# Reading side chains against a HigA family antidote protein

The target is the addiction module antidote protein, HigA family, from Pseudomonadota.

Target sequence: MATVAHHPGEVLAQQLEAVGVSPTELARQLDVPANRITQIVKGKRGITGDSALRLAHWFGNEPHFWMDLQARYDLNLAEAESGQAIRALPTGPSARRHKTNKHVQGA

Starting minibinder: NYTASAVREFMGGRNFRTMTREELEELLRESREFLRRMRADPDSEEVDIRIIKNYIRLIIRQLRRLAAQ

Backbone model:
Amino acid sequence: MATVAHHPGEVLAQQLEAVGVSPTELARQLDVPANRITQIVKGKRGITGDSALRLAHWFGNEPHFWMDLQARYDLNLAEAESGQAIRALPTGPSARRHKTNKHVQGA
Amino acid sequence: NYTASAVREFMGGRNFRTMTREELEELLRESREFLRRMRADPDSEEVDIRIIKNYIRLIIRQLRRLAAQ
């Protein structure tokens, strides 16, 4: 089953729409090129630390909020693309000390 | 379930500037109830809870703006 990976720009777009501010106007207020904000909103650009600081200042929240959205997206996307293959890789010694009775899972 | 998709759907399509005080107060009550149910659901992620908390803060900000007019 495919899992939908929600880009952090979706949250930004919804909350800008809610407060009636366009991405272009936000970019002007944040002193960044307009395409930085419009591409984030469109899901074509990630949120960097610089963008997180500016967004948090404007919204009055924590920069970690924006960075955590980005981190969840990155992990969800990687899981969807590579998760099964990654779980087949070996683990380190401390991870293997908990031996379990596993049955083969069907696909 | 109170997943990321449910949060997205809950917030979608609103512009607080076109809403009356009464509509915003109802949305605030609904958002607080949504948050309460999210906290009770073991499948909820902390990031999604923070999304709704930020949304609530924006509703309250608009209500304060209306009260200052």

All structures and binding effects here are computed predictions, not measurements.

## 1. R50E and I51L

Problem: Would R50E with I51L, both in the binder's third helix, make it bind any differently from its parent, the best design so far?

Solution: Yes, it is predicted to bind far more weakly, so the parent stays. R50 forms a salt bridge with target D68; E50 loses it and brings a like charge nearby. L51 keeps target V11 and F65 but loses L69 and a backbone hydrogen bond to Q15. Charge reversal is a likely culprit, though neither replacement is tested alone.

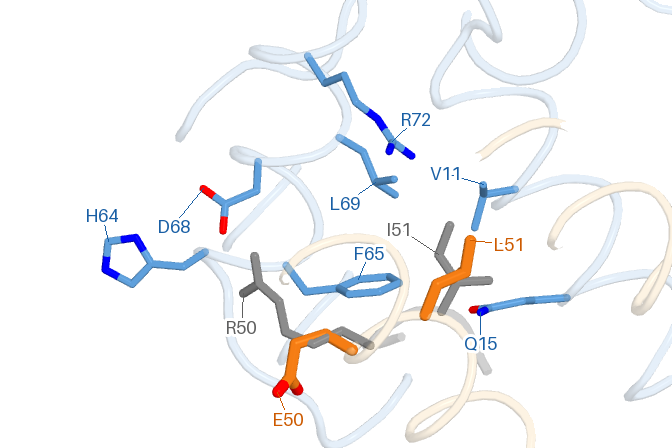
R50E and I51L near target V11, F65, D68 and L69, with old side chains gray, new ones orange and target residues blue. Throughout, dashed lines are the polar contacts of just the one model drawn; the text follows the consensus of the predictions, so the two can differ.

## 2. V47R and L58V

Problem: Will the target be bound less tightly after V47R and L58V in the third helix?

Solution: Yes, much less tightly by prediction, and the candidate is dropped. No reliable bound arrangement emerges, so only the parent offers clues. V47 rests against target L69 and R72, where another arginine could be repelled. L58 reaches target Q15, V19 and F59, which a shorter valine may miss.

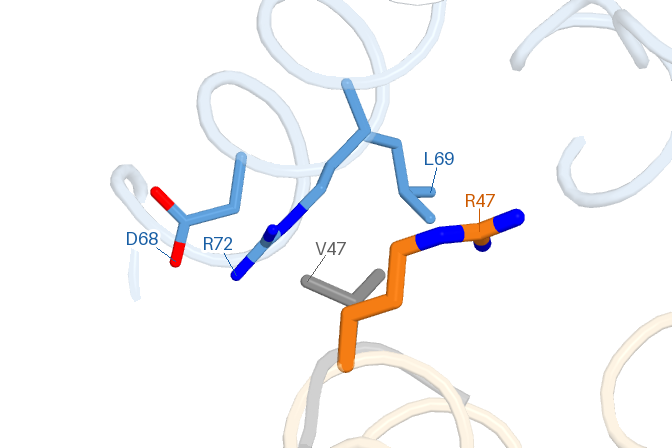
V47R beside target D68, L69 and R72.

## 3. S5A and Y55D

Problem: Compared with the parent, do S5A in the first helix and Y55D in the third improve binding?

Solution: No, predicted binding declines sharply, and both are discarded. Alanine lacks the hydroxyl of S5, and the hydrogen bond to target H6 disappears. Y55 only grazes target Q15 and A18, and D55 only Q15, but a charge there may be awkward: binder I51 also loses its backbone hydrogen bond to Q15.

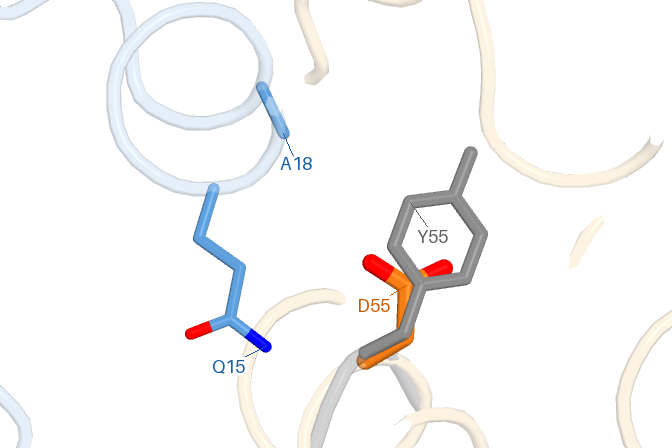
Y55D beside target Q15 and A18.

## 4. I51V and N54Q

Problem: Would you expect I51V and N54Q, a turn apart in the third helix, to help the binder engage the target?

Solution: Yes, they are predicted to help, and this candidate becomes the parent. The smaller V51 still meets target V11, F65 and L69. N54's hydrogen bonds to target Q15 and N61 give way to the longer Q54 lying against N61 and F65. Better packing around F65 may outweigh the lost hydrogen bonds, which include those from binder residues 51 and 57 to Q15 and F59, respectively.

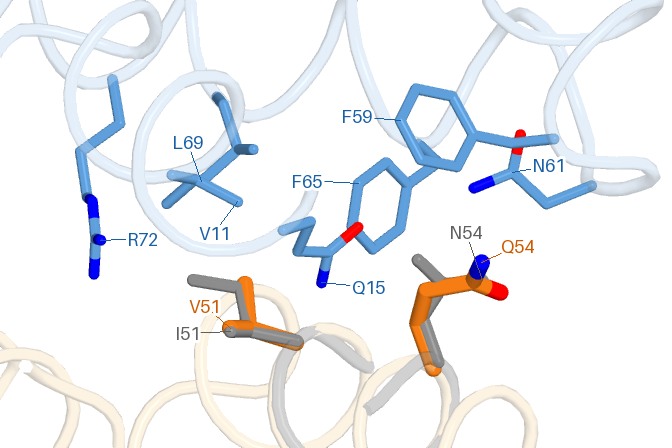
I51V and N54Q among target V11, Q15, N61, F65 and L69.

## 5. V7Y and R17K

Problem: A quick check on V7Y in the first helix and R17K in the following loop: gain, loss or wash?

Solution: A predicted loss, so neither is kept. Position 7 makes no lasting target contact either way, and K17 touches target V19 as R17 does. The bulky tyrosine may instead disturb its own helix, since binder S5, R8 and M11 lose interactions with target H6, E10 and Q14. New contacts from binder Y55 to target Q14 and Q15 apparently do not compensate.

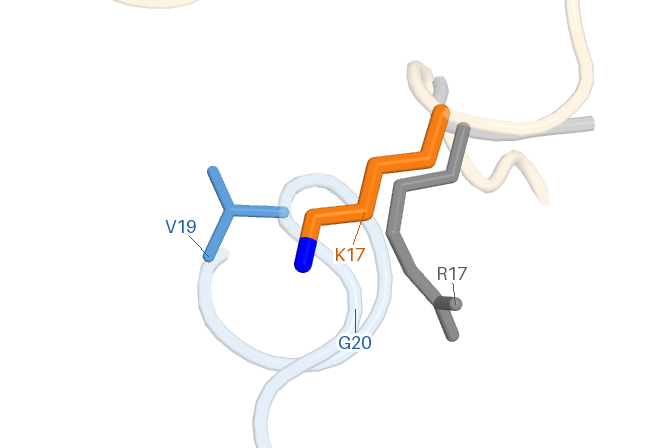
R17K beside target V19 and G20.

## 6. V47A and D48K

Problem: Would a candidate with V47A and D48K, early in the third helix, outcompete the parent for the target?

Solution: No, it is predicted to lose badly, and the parent stands. A47 still touches target R72 but no longer reaches L69. D48's salt bridge with R72 vanishes, and K48 finds no stable partner. Less nonpolar cover and a positive charge near the target's arginine could both hurt.

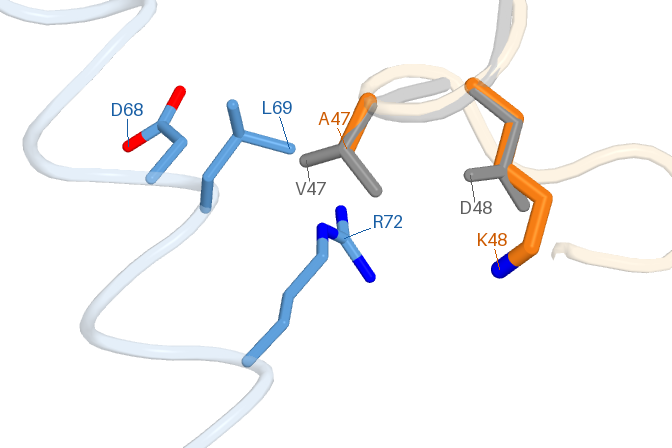
V47A and D48K near target D68, L69 and R72.

## 7. N15Y and F16M

Problem: Would the loop replacements N15Y and F16M change how the binder holds the target?

Solution: Yes, the modelled hold is weaker, and they are set aside. Where N15 only skims the surface, Y15 lies against target E17 and hydrogen-bonds to it. M16 preserves F16's packing and backbone hydrogen bond with target A18. However, binder R14 loses its own backbone bond to A18, suggesting that loop shape matters more than an added side-chain contact.

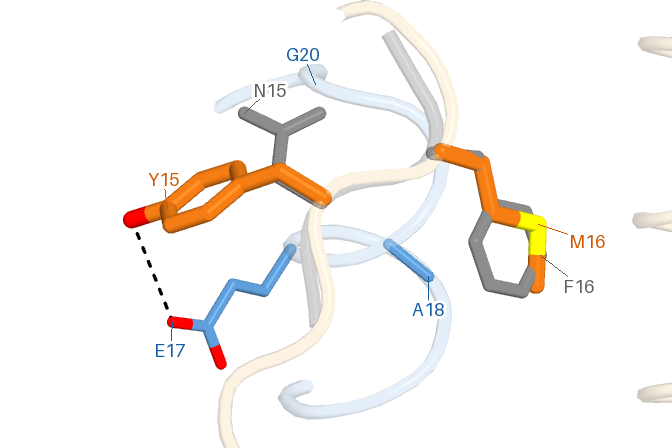
N15Y and F16M near target E17, A18 and G20.

## 8. M11Q and R14M

Problem: Does the grip loosen with M11Q in the first helix and R14M in the loop?

Solution: Yes, the computed grip is far looser, so the parent remains. Q11 keeps M11's contact with target Q14 and adds hydrogen bonds to Q14 and Q15, but M14 loses the backbone bond to target A18. That loss may be responsible, or the new polar bonds may not repay the cost of shedding water.

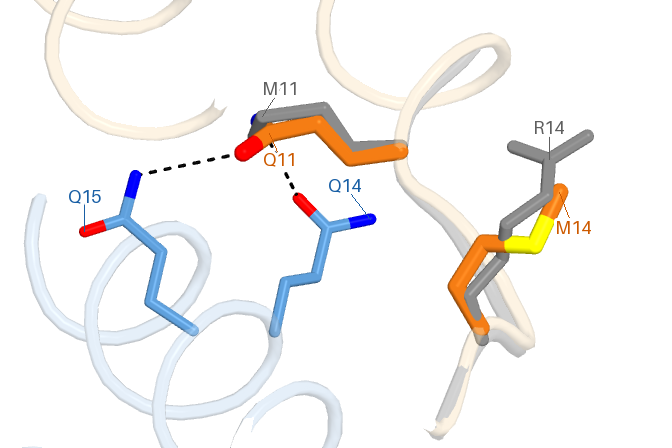
M11Q and R14M with target Q14 and Q15.

## 9. R8L and V47L

Problem: Is binding improved by R8L in the first helix together with V47L in the third?

Solution: Yes, predicted binding improves, making this the new parent. L8 gives up R8's salt bridge with target E10 but nestles among H6, E10, V11 and Q14, retaining the backbone hydrogen bond to Q14. L47 adds target D68 to the L69 and R72 that valine touches, although binder V51 loses L69. Broader nonpolar packing plausibly explains the gain, but the credit belongs to the pair.

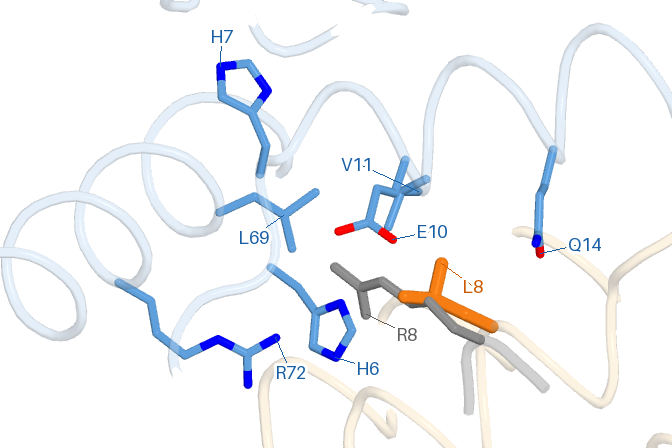
R8L near target H6, E10, V11 and Q14.

## 10. F16L and R17W

Problem: Should F16L and R17W in the loop help the binder engage?

Solution: No, they are expected to hinder it and are not retained. L16 maintains F16's interactions with target A18. R17 lies along target V19 and G20 and hydrogen-bonds to the G20 backbone, whereas the rigid W17 merely brushes A18 and V19. Binder L8 and L58 also lose target Q14 and F59, so the binder may sit less snugly overall.

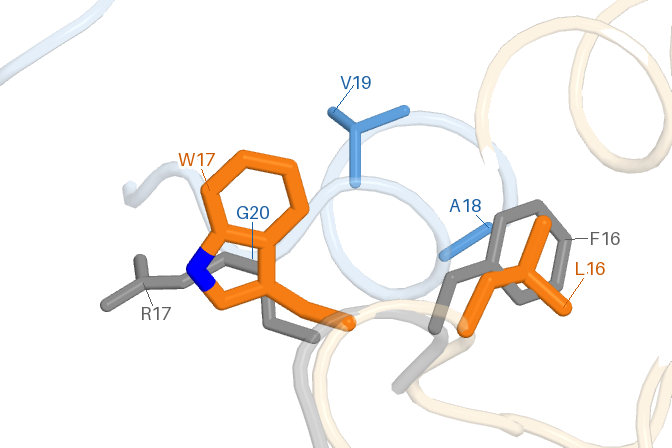
F16L and R17W beside target A18, V19 and G20.

## 11. R14K and R17K

Problem: Gain, loss or wash for R14K and R17K in the loop?

Solution: A predicted wash, leaving the parent in place. K14 keeps the backbone bond to target A18, which needs no arginine side chain. K17 still touches target G20 but gives up the hydrogen bond and the V19 contact. That tolerance points toward V7Y as the trouble in candidate 5, although the parents differ.

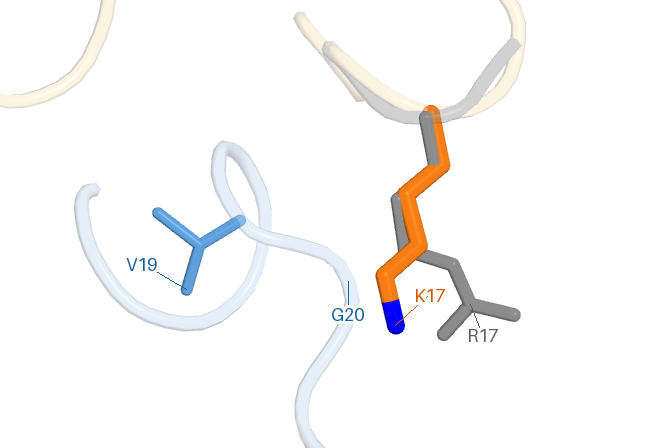
R17K next to target V19 and G20.

## 12. A4L and V51I

Problem: Would A4L, just before the first helix, and V51I in the third let this candidate outcompete the parent?

Solution: Plausibly not; the prediction has them evenly matched, and the parent stays. L4 touches target H6 just as alanine does. I51 adds target L69 to V11 and F65, while binder L8 loses its hold on target Q14. These changes may offset each other, and the result hints that N54Q matters more than I51V in candidate 4.

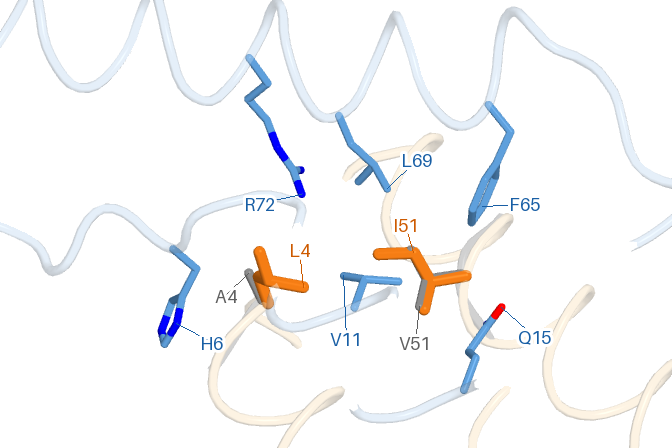
A4L and V51I with target H6, V11, F65 and L69.

## 13. F16R and V51I

Problem: Would F16R in the loop, combined with V51I in the third helix, alter binding?

Solution: Yes, binding is predicted to weaken, and the candidate is dropped. R16 loses both the packing and the backbone bond with target A18, only grazing E17. I51 gains target L69 and a backbone bond to Q15, while binder L8 again loses target Q14. Since V51I is tolerated in candidate 12, F16R is the likelier cause.

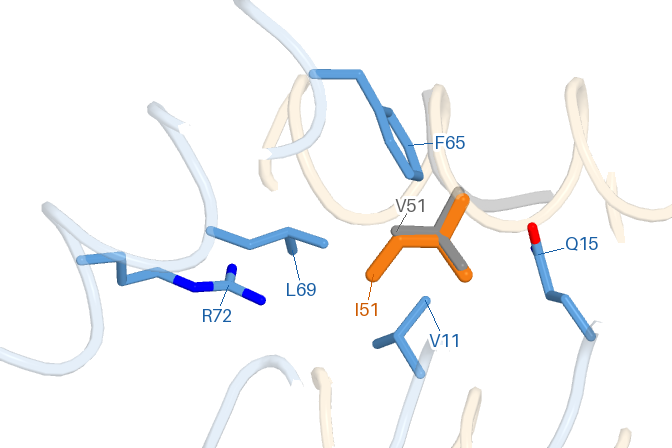
V51I among target V11, Q15, F65 and L69.

## 14. S5H and N15F

Problem: Will S5H in the first helix and N15F in the loop leave the target less tightly bound?

Solution: Yes, far less tightly in the prediction, so neither goes forward. The candidate has no dependable placement on the target. Histidine may not reproduce S5's hydrogen bond to target H6. N15 only skirts target E17 through G20, but asparagine accommodates turn geometries that phenylalanine may resist.

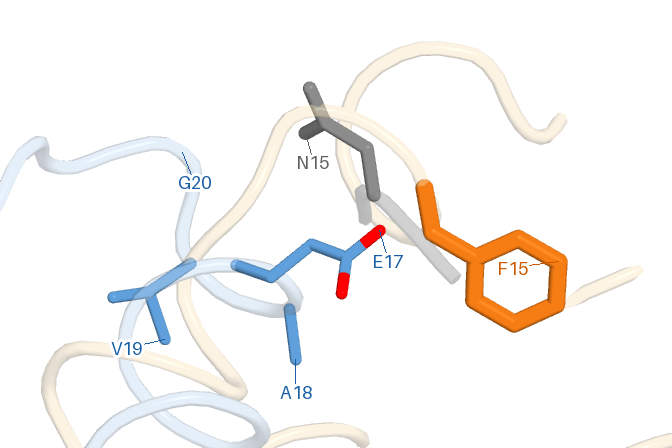
N15F laid onto the parent's pose, near target E17, A18, V19 and G20.

## 15. G13Y and R14N

Problem: Do the loop replacements G13Y and R14N improve on the parent?

Solution: No, predicted binding is on a par, and the parent is retained. G13 hardly reaches target E17, while Y13 spreads across A13, Q14 and E17. N14 preserves the backbone bond to target A18. The added surface may be cancelled elsewhere, as binder A4, L8 and L58 lose packing against target H6, Q14 and F59.

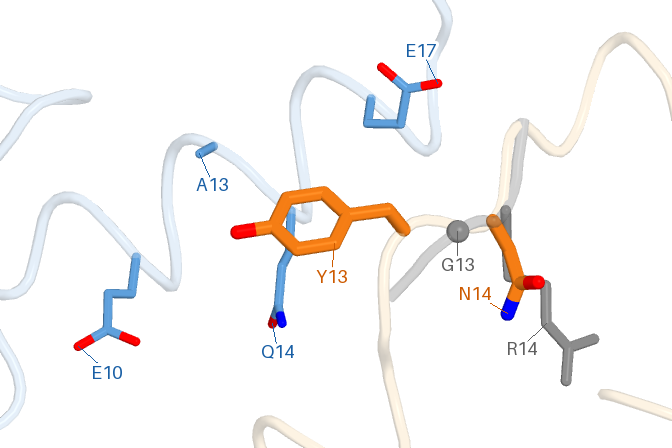
G13Y and R14N near target A13, Q14 and E17.

## 16. N15I and F16V

Problem: Would you expect N15I and F16V in the loop to aid engagement?

Solution: No, they are predicted to hinder it severely and are discarded. No trustworthy complex emerges. Both new side chains branch close to the backbone, which might distort the loop where the lightly contacting N15 sits and F16 pairs with target A18.

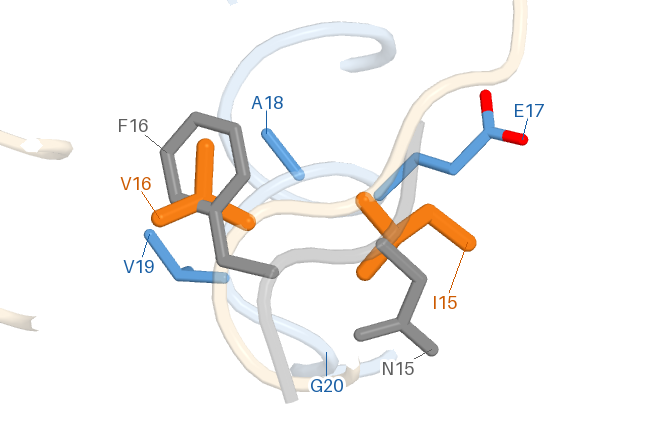
N15I and F16V laid onto the parent's pose, beside target E17, A18, V19 and G20.

## 17. A4L and R61E

Problem: Is A4L before the first helix, with R61E late in the third, a gain, a loss or a wash?

Solution: The computed result is a wash, so the parent stays. L4 again keeps alanine's contact with target H6, and binder S5 now rests against H6 too. E61 loses R61's hydrogen bond to the backbone of target F59, suggesting that this bond is dispensable or its loss is offset.

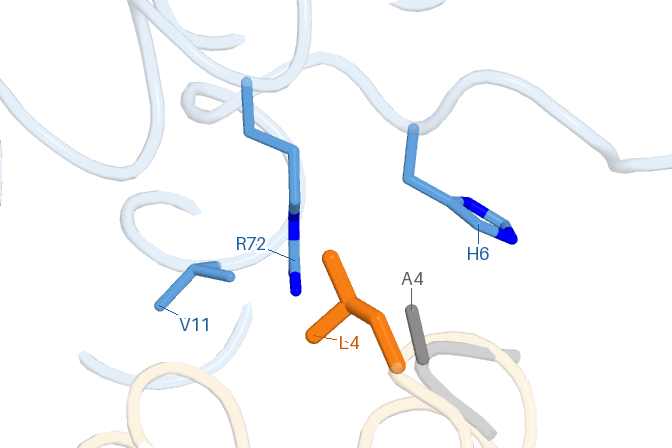
A4L with target H6 and V11.

## 18. L8S and L47H

Problem: Would a candidate carrying L8S in the first helix and L47H in the third outcompete the parent?

Solution: No, it is predicted to lose by a wide margin and is not kept. S8 hydrogen-bonds to target E10 and Q14 but abandons leucine's packing across H6, E10, V11 and Q14. H47 touches and hydrogen-bonds to target R72 but loses D68 and L69, while binder D48 loses its salt bridge to R72. Polar bonds seem a poor substitute for the leucines' coverage.

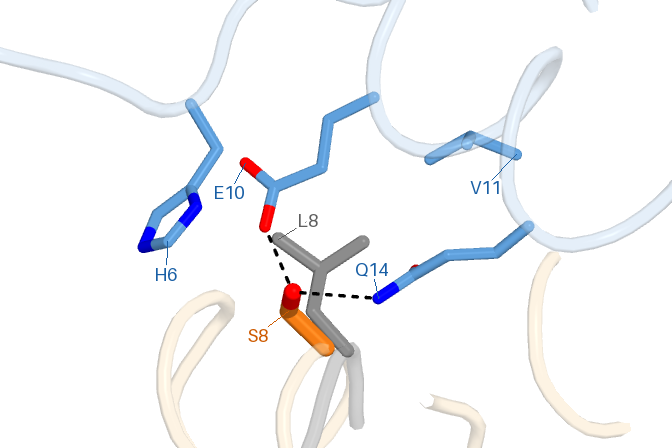
L8S near target H6, E10, V11 and Q14.

## What this target wants

The best design is candidate 9, carrying R8L, V47L, I51V and N54Q. It is predicted to bind far better than the start, with a confidently modelled interface.

Final sequence: NYTASAVLEFMGGRNFRTMTREELEELLRESREFLRRMRADPDSEELDIRVIKQYIRLIIRQLRRLAAQ

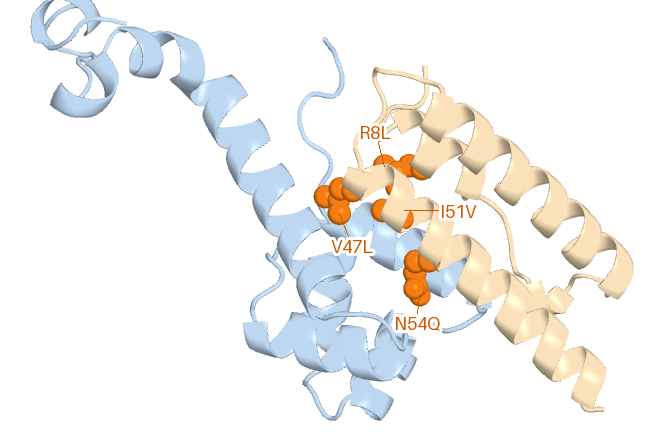
The whole final complex, with the target pale blue, the binder pale orange and side chains that differ from the start as orange spheres.

Because replacements come in pairs, preferences at single positions are inferences. The predictions favor nonpolar packing from both contacting helices: leucine at binder position 8 against target H6, E10, V11 and Q14, leucine at 47 over L69 and R72, valine or isoleucine at 51 against V11 and F65, and L58 near V19 and F59. Glutamine suits position 54, beside target N61 and F65.

They also favor keeping complementary charges, with binder R50 facing target D68 and binder E45 and D48 facing R72. Binder S5's hydrogen bond to target H6 and M11's contact with Q14 look worth preserving. In the binder's loop, N15 and F16 are best left alone, with the backbones of positions 14 and 16 bonded to target A18. Positions 4, 13 and 61 appear more forgiving.

The predictions disfavor reversing the charge at binder position 48 or 50, putting small or polar residues in place of the leucines at 8 and 47, and adding side-chain contacts at the expense of the loop's backbone pairing.